# Editing an antibody Fv against a Vibrio DUF1090 protein

A lysine on one of the target's helices stood out at this site: the starting antibody surrounded it with aromatic rings and a threonine from VH, and an aspartate from VL. The target was a DUF1090 domain-containing protein from Vibrio, possibly just one domain of it. Every structure and effect on binding described here came from computation, not experiment.

Target sequence: MKLTSLLLPAFFTLASSAVFAQDCSDKTGCEEKICQIEKQLDLAKQNNNSHKEKGLTTALQNAKEHCTTDGLSDDLKGKIDDVKDDMSEHQDDLKEAMKDQKFDKVSKYKEKLAEDNKKLEQLNSELNKLQ

Starting Fv: VH: DVQLQESGPSLVKPSQTLSLTCSVTGDSSKIQFWSWIRKFPGNRLEYMGYVGYSGHTYYNPSLKSRISITRDTSKNQYYLDLNSVTTEDTATYYCANTAFDYWGQGTLVTVSA VL: DIVLTQSPATLSVTPGNSVSLSCRASQSVGNQLHWYQQKSHESPRLLIKYAYTRHSGIPSRFRGRGRGTRFRLSINSVETEDFGMYFCQQSQSEPDTFGGGTKLEIK

Folding the sequences together gives this model.
Amino acid sequence: MKLTSLLLPAFFTLASSAVFAQDCSDKTGCEEKICQIEKQLDLAKQNNNSHKEKGLTTALQNAKEHCTTDGLSDDLKGKIDDVKDDMSEHQDDLKEAMKDQKFDKVSKYKEKLAEDNKKLEQLNSELNKLQ
Amino acid sequence: DVQLQESGPSLVKPSQTLSLTCSVTGDSSKIQFWSWIRKFPGNRLEYMGYVGYSGHTYYNPSLKSRISITRDTSKNQYYLDLNSVTTEDTATYYCANTAFDYWGQGTLVTVSA
Amino acid sequence: DIVLTQSPATLSVTPGNSVSLSCRASQSVGNQLHWYQQKSHESPRLLIKYAYTRHSGIPSRFRGRGRGTRFRLSINSVETEDFGMYFCQQSQSEPDTFGGGTKLEIK
């Protein structure tokens, strides 16, 4: 679900609406996730968007029944592991590009590794906030 | 917790209306949208549509105007009507919530002359 | 409609080994990709929701990954109870659609 993330960047079109909506800033973990879903659901109802309403109602029920801090932590750790796997693959690709003197590919894989590090830093920061 | 169970005929003749009932028992407050899904021979699954807590419905366009999903909230029952059936509608029919973490047992409906 | 293509169609494995099942979407589904197990004569069972999240009661040997158009379900150290059909399903765009399934069978 694009709107179930605790990440504000996926929220950019809704940010202007959030100026006048329920404030979730004093909440963390599962409580923040539930609060964000409730805000999105209210917007979907106001806009008569039945598809989003269905999806957000489903996500809200799931979060209320199943969200735990351990579950959030496990999901973040899984994402971190995926980024680490991507980094390992890009490091191997960089090594091969350097060996073959393919300098356009060297630049490409250096850029991908920089993106991987940025993702990893963001995910670790999110994980630390759950502690 | 919550349980869903499908009931209805197992054999329907071509051109008739297939009518099924989903009965919900237990904590029905955990289900706010009620979906119908069918599984054809050969393991192909098709999402058919839903009815929500407000009475709003959605129907898969592949079924066009043949499908109707309704509810009787006083009985905790949700209904599927599929009109003008053919042998291609032979399938196992499931009701489920939209999160698909609660499913009925499924009921096989054969469409045959 | 968003087409979900699962591969391989059949996967034979000796218990104790690990496997990875693939689901590819014809267009982006974001994280709205879910995995189900269905054994013979049973209803589908939700395993993984929203690409990564194990449903309650699902063993940790099941792990989901991916986003957008490419998704995988991993099963580490397959147990005899894991054999059956596996389906992916997307909820990003109506109608919801399912993949054609992967049959996991004993080698």
């Amino acid at each position: 679900m694009k709107l179930t993330s605790l990440l504000l960047p996926a929220f950019f079109t809704l940010a202007s609406s959030a100026v006048f909506a329920q404030d979730c800033s004093d909440k963390t973990g599962c409580e923040e996730k539930i609060c964000q879903i409730e805000k999105q659901l209210d917007l979907a109802k106001q806009n008569n968007n039945s598809h989003k309403e269905k999806g957000l109602t489903t996500a809200l029920q799931n979060a209320k029944e199943h969200c735990t801090t351990d579950g959030l932590s496990d999901d973040l750790k899984g994402k971190i592991d995926d980024v680490k796997d991507d980094m390992s693959e890009h490091q191997d690709d960089l090594k091969e590009a350097m060996k073959d003197q393919k300098f356009d590919k060297v630049s490409k894989y250096k850029e991908k590794l920089a993106e991987d590090n940025k993702k990893l830093e963001q995910l670790n920061s999110e994980l630390n906030k759950l502690q | 917790d919550v349980q869903l169970q499908e009931s209805g005929p197992s054999l329907v003749k071509p051109s008739q209306t297939l009518s099924l009932t989903c009965s919900v028992t237990g904590d029905s407050s955990k289900i706010q949208f009620w979906s119908w899904i069918r599984k054809f021979p050969g393991n192909r699954l098709e999402y058919m549509g839903y009815v929500g807590y407000s009475g709003h419905t959605y129907y898969n366009p592949s079924l066009k105007s043949r499908i109707s999903i309704t509810r009787d909230t006083s009985k905790n029952q949700y209904y599927l009507d599929l009109n003008s059936v053919t042998t291609e509608d032979t399938a196992t029919y499931y009701c489920a919530n939209t999160a698909f973490d609660y499913w009925g047992q499924g009921t096989l409906v054969t469409v045959s002359a | 409609d968003i087409v979900l293509t699962q591969s391989p169609a059949t996967l034979s494995v000796t218990p104790g080994n690990s496997v990875s099942l693939s689901c590819r979407a014809s267009q982006s589904v974001g994280n709205q990709l879910h995995w189900y197990q269905q054994k013979s004569h049973e209803s589908p069972r939700l395993l993984i929701k929203y690409a990564y999240t194990r449903h309650s009661g699902i063993p940790s040997r099941f792990r989901g990954r991916g986003r957008g158009t490419r998704f995988r379900l991993s099963i580490n150290s397959v147990e005899t109870e894991d054999f059956g059909m596996y389906f992916c399903q997307q909820s990003q765009s109506e109608p919801d659609t399912f993949g054609g399934g992967t049959k996991l069978e004993i080698k």

Numbering is sequential along each chain. Antibody residues are marked VH or VL, and the rest belong to the target. Each candidate was made from, and compared with, the working design, meaning the best so far.

## Isoleucine in place of VL Tyr52, aspartate in place of VL Glu94

VL Tyr52 in CDR-L2 lay against Gly78, Lys79 and Asp82 and hydrogen-bonded to Asp82. VL Glu94 in CDR-L3 touched and hydrogen-bonded to His51. It would seem that editing both left predicted affinity far lower. No reliable pose emerged. Isoleucine lacks the ring and hydroxyl, and aspartate has a shorter reach, so either could have been responsible.

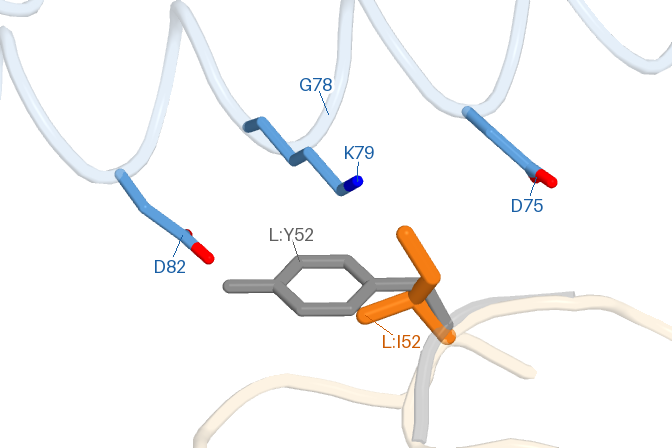
Isoleucine in place of VL Tyr52, laid onto the earlier pose near Asp75, Gly78, Lys79 and Asp82, with the old side chain gray, the new one orange and target residues blue. The close-ups each come from a single predicted structure, whose polar contacts are dashed; a bond that most other predictions lack is treated as absent in the text.

## Isoleucine in place of VL Glu94

Here the hydrogen-bonding partner of His51 was edited alone. The computed verdict was strongly destabilizing for binding, and the complex could not be modelled with confidence. An isoleucine side chain cannot hydrogen-bond, which suggests that His51 needed a polar partner.

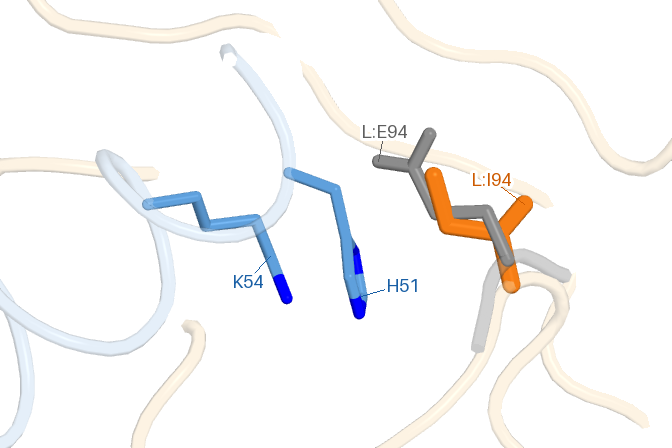
Isoleucine in place of VL Glu94, with His51 and Lys54.

## Glycine in place of VH Phe33, alanine in place of VH Tyr53

VH Phe33 in CDR-H1 rested on Lys54 and Thr57, while VH Tyr53 in CDR-H2 hydrogen-bonded to Glu53. Here's the deal with this candidate: it was predicted to bind much worse. Its placement was uncertain. Removing two rings probably left the helix poorly covered, though their separate costs were unknown.

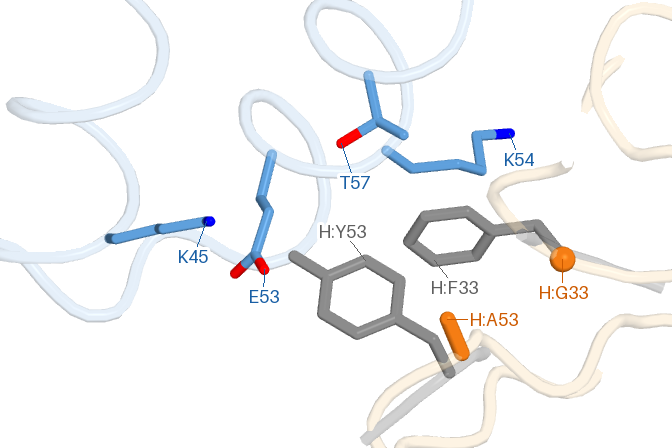
Glycine in place of VH Phe33 and alanine in place of VH Tyr53, laid onto the earlier pose near Lys45, Glu53, Lys54 and Thr57.

## Tryptophan in place of VL Asp96

VL Asp96 in CDR-L3 formed a salt bridge with Lys54. Predicted affinity for the tryptophan candidate went down sharply, and no dependable pose was found. The edit likely left the lysine's charge unpaired while crowding it with a large ring.

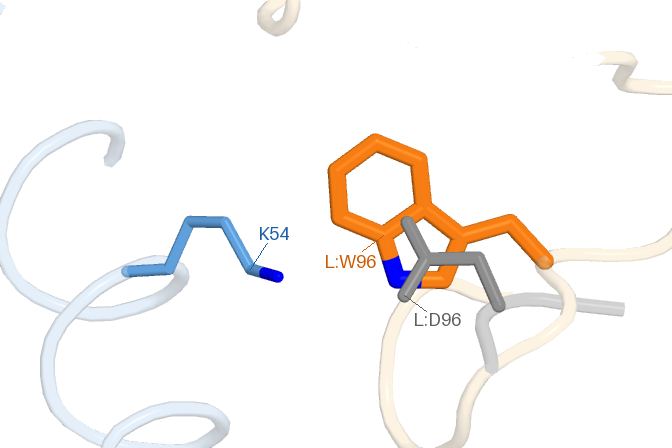
Tryptophan in place of VL Asp96, with Lys54.

## Serine in place of VH Tyr53, alanine in place of VH Thr98

VH Tyr53 supplied the bond to Glu53, and VH Thr98 in CDR-H3 leaned on Lys54 and hydrogen-bonded to Thr58. These edits appeared to leave predicted affinity about where it was, so neither was kept. The serine made no lasting contact, and the alanine only grazed Lys54 and Thr58. Both hydrogen bonds looked dispensable, unless one edit offset the other.

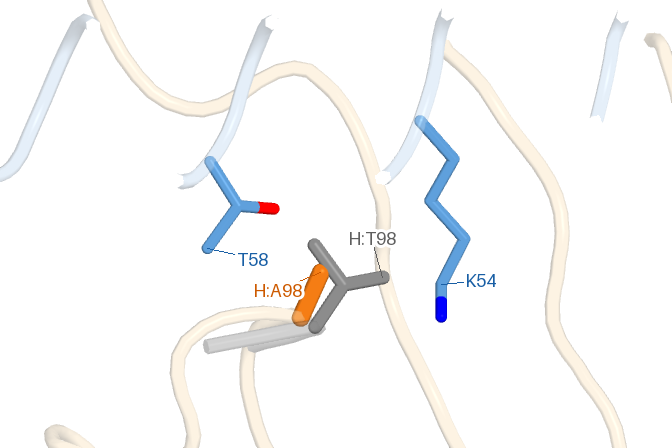
Alanine in place of VH Thr98, with Lys54 and Thr58.

## Phenylalanine in place of VH Tyr50, glutamine in place of VH Tyr53

Both tyrosines sat in CDR-H2, VH Tyr50 against Lys54 and VH Tyr53 bonded to Glu53. The modelled verdict was heavily destabilizing, with no trustworthy pose. Since serine had been tolerated at VH position 53, suspicion fell on the missing hydroxyl of VH Tyr50, but a poorly fitting glutamine remained possible.

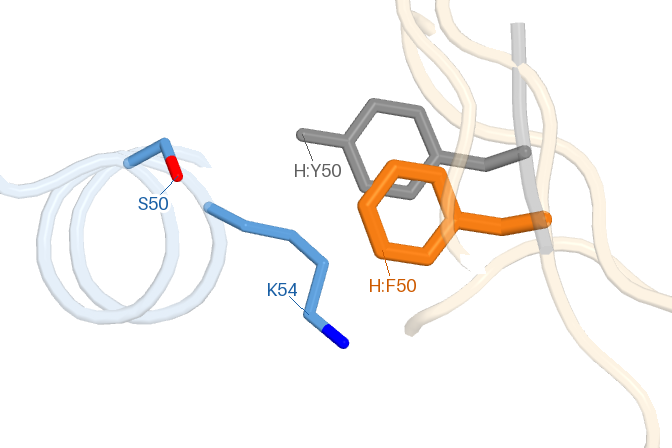
Phenylalanine in place of VH Tyr50, with Ser50 and Lys54.

## Serine in place of VH Tyr53, asparagine in place of VL Tyr52

These edits replaced the partner of Glu53 and the ring spanning Gly78, Lys79 and Asp82. This candidate was expected to bind far worse, and it settled into no convincing pose. The same serine had appeared in a neutral candidate, making VL Tyr52 the likelier loss. Asparagine can hydrogen-bond but covers much less surface.

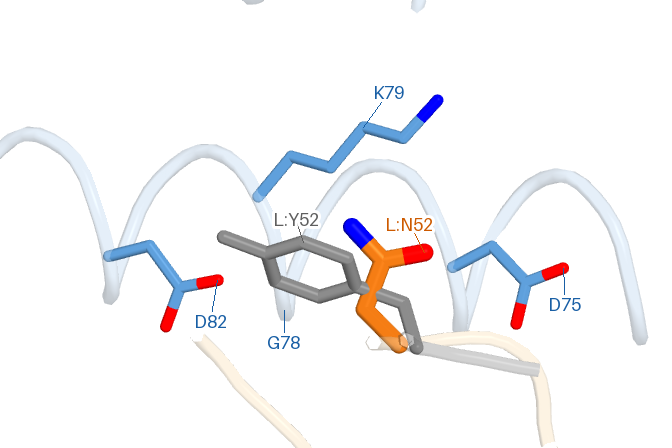
Asparagine in place of VL Tyr52, with Asp75, Gly78, Lys79 and Asp82.

## Phenylalanine in place of VH Tyr50, threonine in place of VL Glu94

The original side chains contacted Lys54 and His51, respectively. Predicted affinity fell steeply, and the binding arrangement was unresolved. Threonine is uncharged and may have been too short for His51. However, both candidates carrying this phenylalanine had now fared badly, so the cause stayed ambiguous.

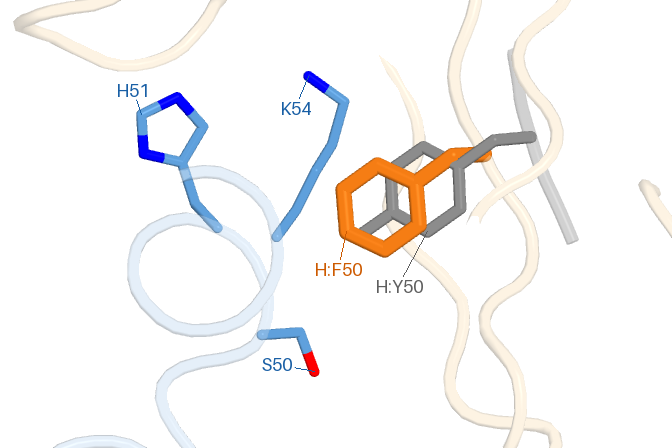
Phenylalanine in place of VH Tyr50, with Ser50, His51 and Lys54.

## Serine in place of VL Tyr50

VL Tyr50 in CDR-L2 touched Met1, at the target's N-terminus. It would seem that serine left computed affinity much lower. There was no credible pose to inspect. One terminal contact hardly explains that much, so the ring may also have filled space beside the helices or supported its own loop.

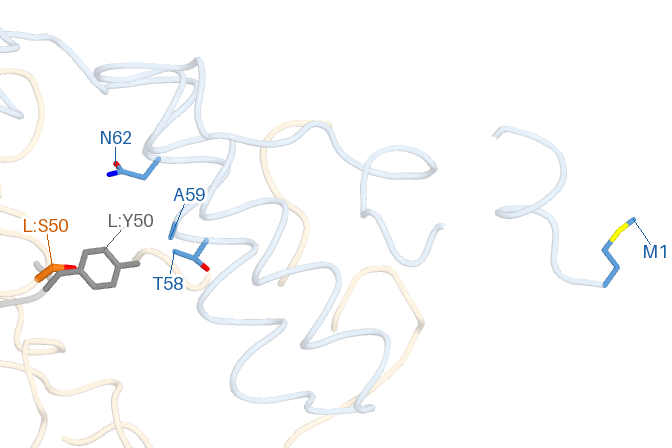
Serine in place of VL Tyr50, with Met1, Thr58, Ala59 and Asn62.

## Serine in place of VL Thr53, glutamate in place of VL Gln92

VL Thr53 in CDR-L2 pressed against and hydrogen-bonded to Asp75. VL Gln92 in CDR-L3 bonded to His51 through its backbone. The predicted verdict was stabilizing, and this became the working design.

Both hydrogen bonds survived, although the serine no longer packed against Asp75. A hydroxyl apparently sufficed there, and a backbone bond can tolerate a new side chain. The contacts did not explain the gain or show which edit produced it.

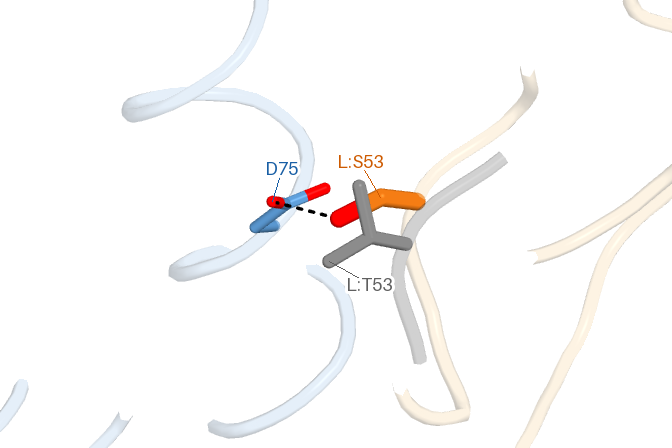
Serine in place of VL Thr53, with Asp75.

## Glutamate in place of VH Ile31, serine in place of VH His56

VH Ile31 in CDR-H1 had no consistent target contact, and VH His56 in CDR-H2 rested on Ser50. This candidate was predicted to bind about the same and was set aside.

The glutamate hydrogen-bonded to Gln61, while the serine lost touch with the target. VH Thr98 traded Lys54 for Thr58 and Gln61. The salt bridge from VH Lys30 to Glu65 disappeared, as did the bond from VH Tyr53 to Glu53. Gains and losses plausibly cancelled.

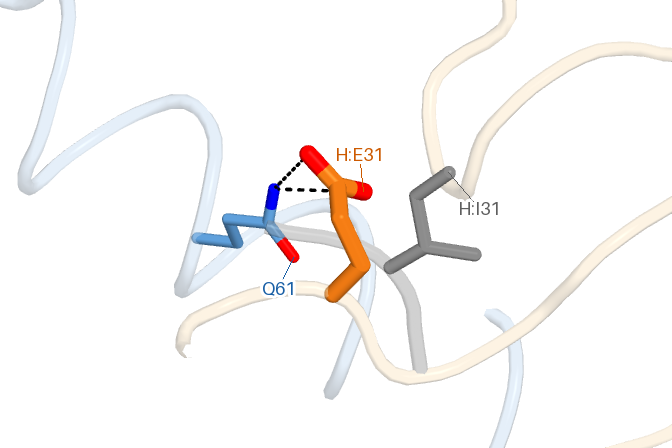
Glutamate in place of VH Ile31, with Gln61.

## Glycine in place of VH Gln32, asparagine in place of VH Asp101

VH Gln32 in CDR-H1 lay against Thr57, and VH Asp101 in CDR-H3 sat near the like-charged Glu65. Predicted affinity went down.

Neither replacement held a target contact. Also lost were the VH Lys30 bridge to Glu65 and the hydrogen bonds from VH Tyr53 to Glu53 and VL Lys49 to Asn62. Any relief of repulsion was apparently outweighed, perhaps by lost packing or altered loop shape.

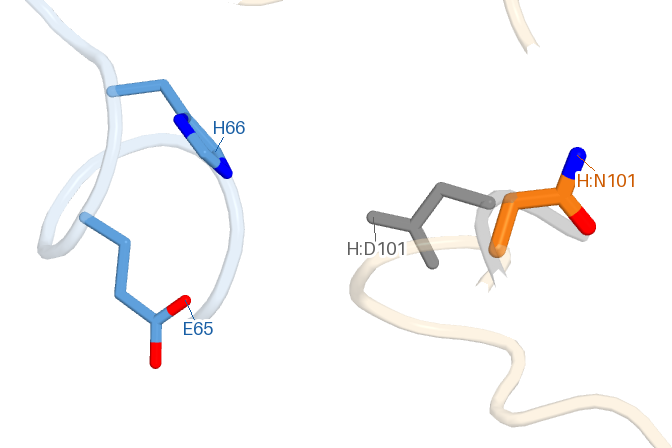
Asparagine in place of VH Asp101, with Glu65 and His66.

## Alanine in place of VH Thr98, glycine in place of VH Ala99

In the working design's CDR-H3, VH Thr98 touched Lys54 and VH Ala99 just brushed Thr58. Trimming both seemed to leave predicted affinity higher, and both edits were carried forward.

The new residues kept those same contacts, while VH Lys30 lost its bridge to Glu65 and VL Lys49 left Asn62. The contacts therefore offered no explanation. A smaller loop may have seated more comfortably, but the alanine had earlier belonged to a neutral pair, and neither edit was tested alone.

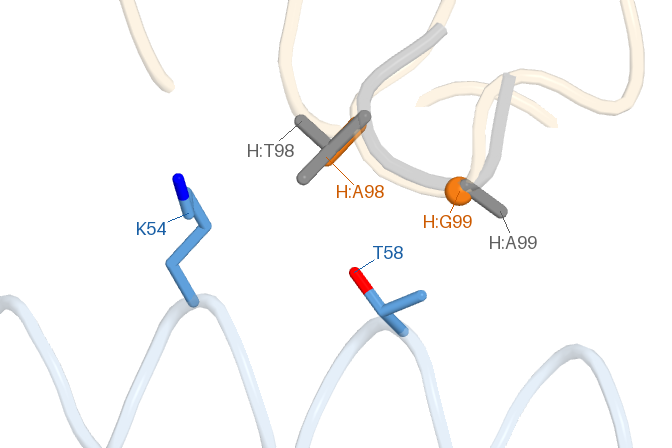
Alanine in place of VH Thr98 and glycine in place of VH Ala99, with Lys54 and Thr58.

## Lysine in place of VL Ser53, asparagine in place of VL Ser56

In CDR-L2, VL Ser53 hydrogen-bonded to Asp75, and VL Ser56 touched and bonded to His66. The computed verdict was severely destabilizing.

The asparagine preserved the His66 contacts. The lysine did not pair with Asp75 and instead approached the positively charged Lys33. VL Arg54 lost its salt bridge to Asp74, and VL His55 came away from His66. The long, charged side chain was the likelier cause, in a spot that had suited small hydroxyl residues.

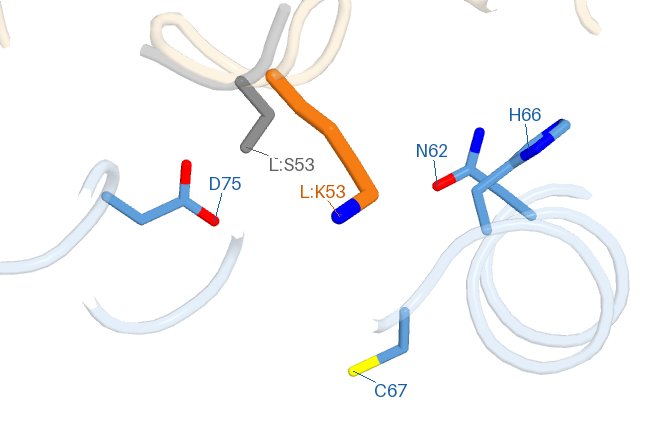
Lysine in place of VL Ser53, with Asn62, His66, Cys67 and Asp75.

## Glycine in place of VH Gln32, asparagine in place of VL Tyr52

VH Gln32 contacted Thr57, while VL Tyr52 now covered Asp75, Gly78, Lys79 and Asp82, bonding to the last. This candidate was modelled as binding far worse.

The glycine merely skimmed Gln61, and the asparagine retained only Lys79. VL Tyr50 lost contact with Ala59, VL Ser56 its hydrogen bond to His66, and VL Gly66 its backbone bond to Asp82. That spread suggested the tyrosine helped seat VL, although the glycine had also appeared in a weaker candidate.

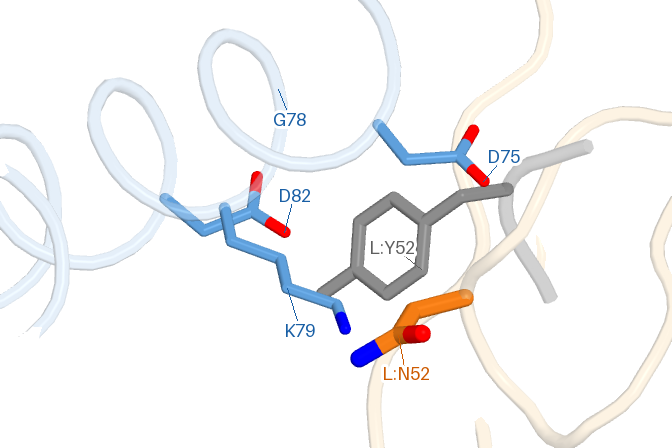
Asparagine in place of VL Tyr52, with Asp75, Gly78, Lys79 and Asp82.

## Glutamate in place of VL Asn31

VL Asn31 in CDR-L1 had touched Met1 at the start but had no stable contact in the working design. Predicted affinity for the glutamate candidate went up, and the edit was kept.

The glutamate formed a salt bridge with Lys79, the probable source of the gain. Nearby, framework residue VL Arg65 came to rest on Gly78 and lost its bridges to Asp82 and Asp85, while VL Arg63 lost its bridge to Asp81.

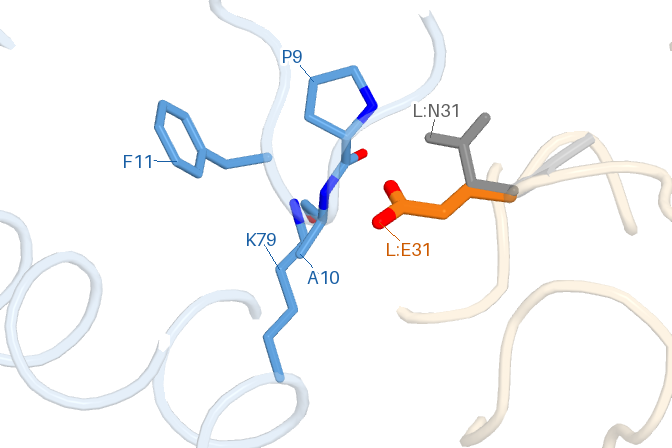
Glutamate in place of VL Asn31, with Pro9, Ala10, Phe11 and Lys79.

## The resulting design

That last candidate was the best overall, with a confidently modelled interface and far better predicted binding than the start. It carried alanine in place of VH Thr98, glycine in place of VH Ala99, glutamate in place of VL Asn31, serine in place of VL Thr53 and glutamate in place of VL Gln92.

Final Fv: VH: DVQLQESGPSLVKPSQTLSLTCSVTGDSSKIQFWSWIRKFPGNRLEYMGYVGYSGHTYYNPSLKSRISITRDTSKNQYYLDLNSVTTEDTATYYCANAGFDYWGQGTLVTVSA VL: DIVLTQSPATLSVTPGNSVSLSCRASQSVGEQLHWYQQKSHESPRLLIKYAYSRHSGIPSRFRGRGRGTRFRLSINSVETEDFGMYFCQQSESEPDTFGGGTKLEIK

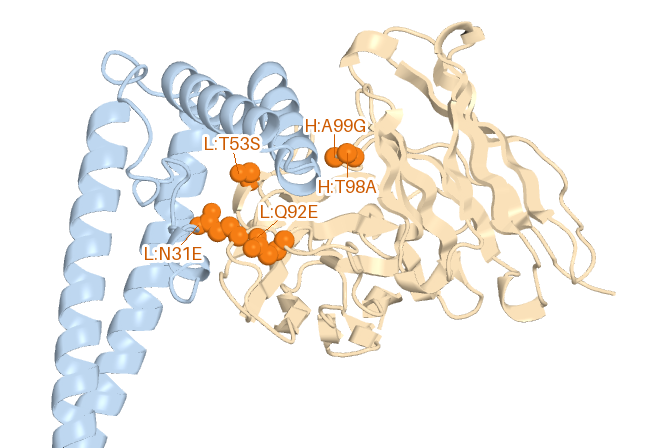
The whole final complex, with the target pale blue, the Fv pale orange and side chains that differ from the start as orange spheres.

## What this target wants from a binder

The predictions favored acidic partners for the target's lysines and His51: VL Asp96 for Lys54, VL Glu31 for Lys79 and VL Glu94 for His51. They also favored keeping VL Tyr50, which ended up against Ala59. VL Tyr52 across Gly78, Lys79 and Asp82, and VH Phe33 and VH Tyr50 around Lys54, looked worth preserving too, though each was edited only in pairs.

Small residues suited VH positions 98 and 99, and a small hydroxyl side chain suited VL position 53 opposite Asp75. VL Arg54, Arg65 and Arg67 met Asp74, Asp81 and Asp86 in the final model, but their importance went untested.

The predictions argued against hydrophobic replacements for VL Glu94 or Asp96, against shrinking VL Tyr50 or Tyr52, and, less certainly, against lysine at VL position 53 or glycine at VH position 32.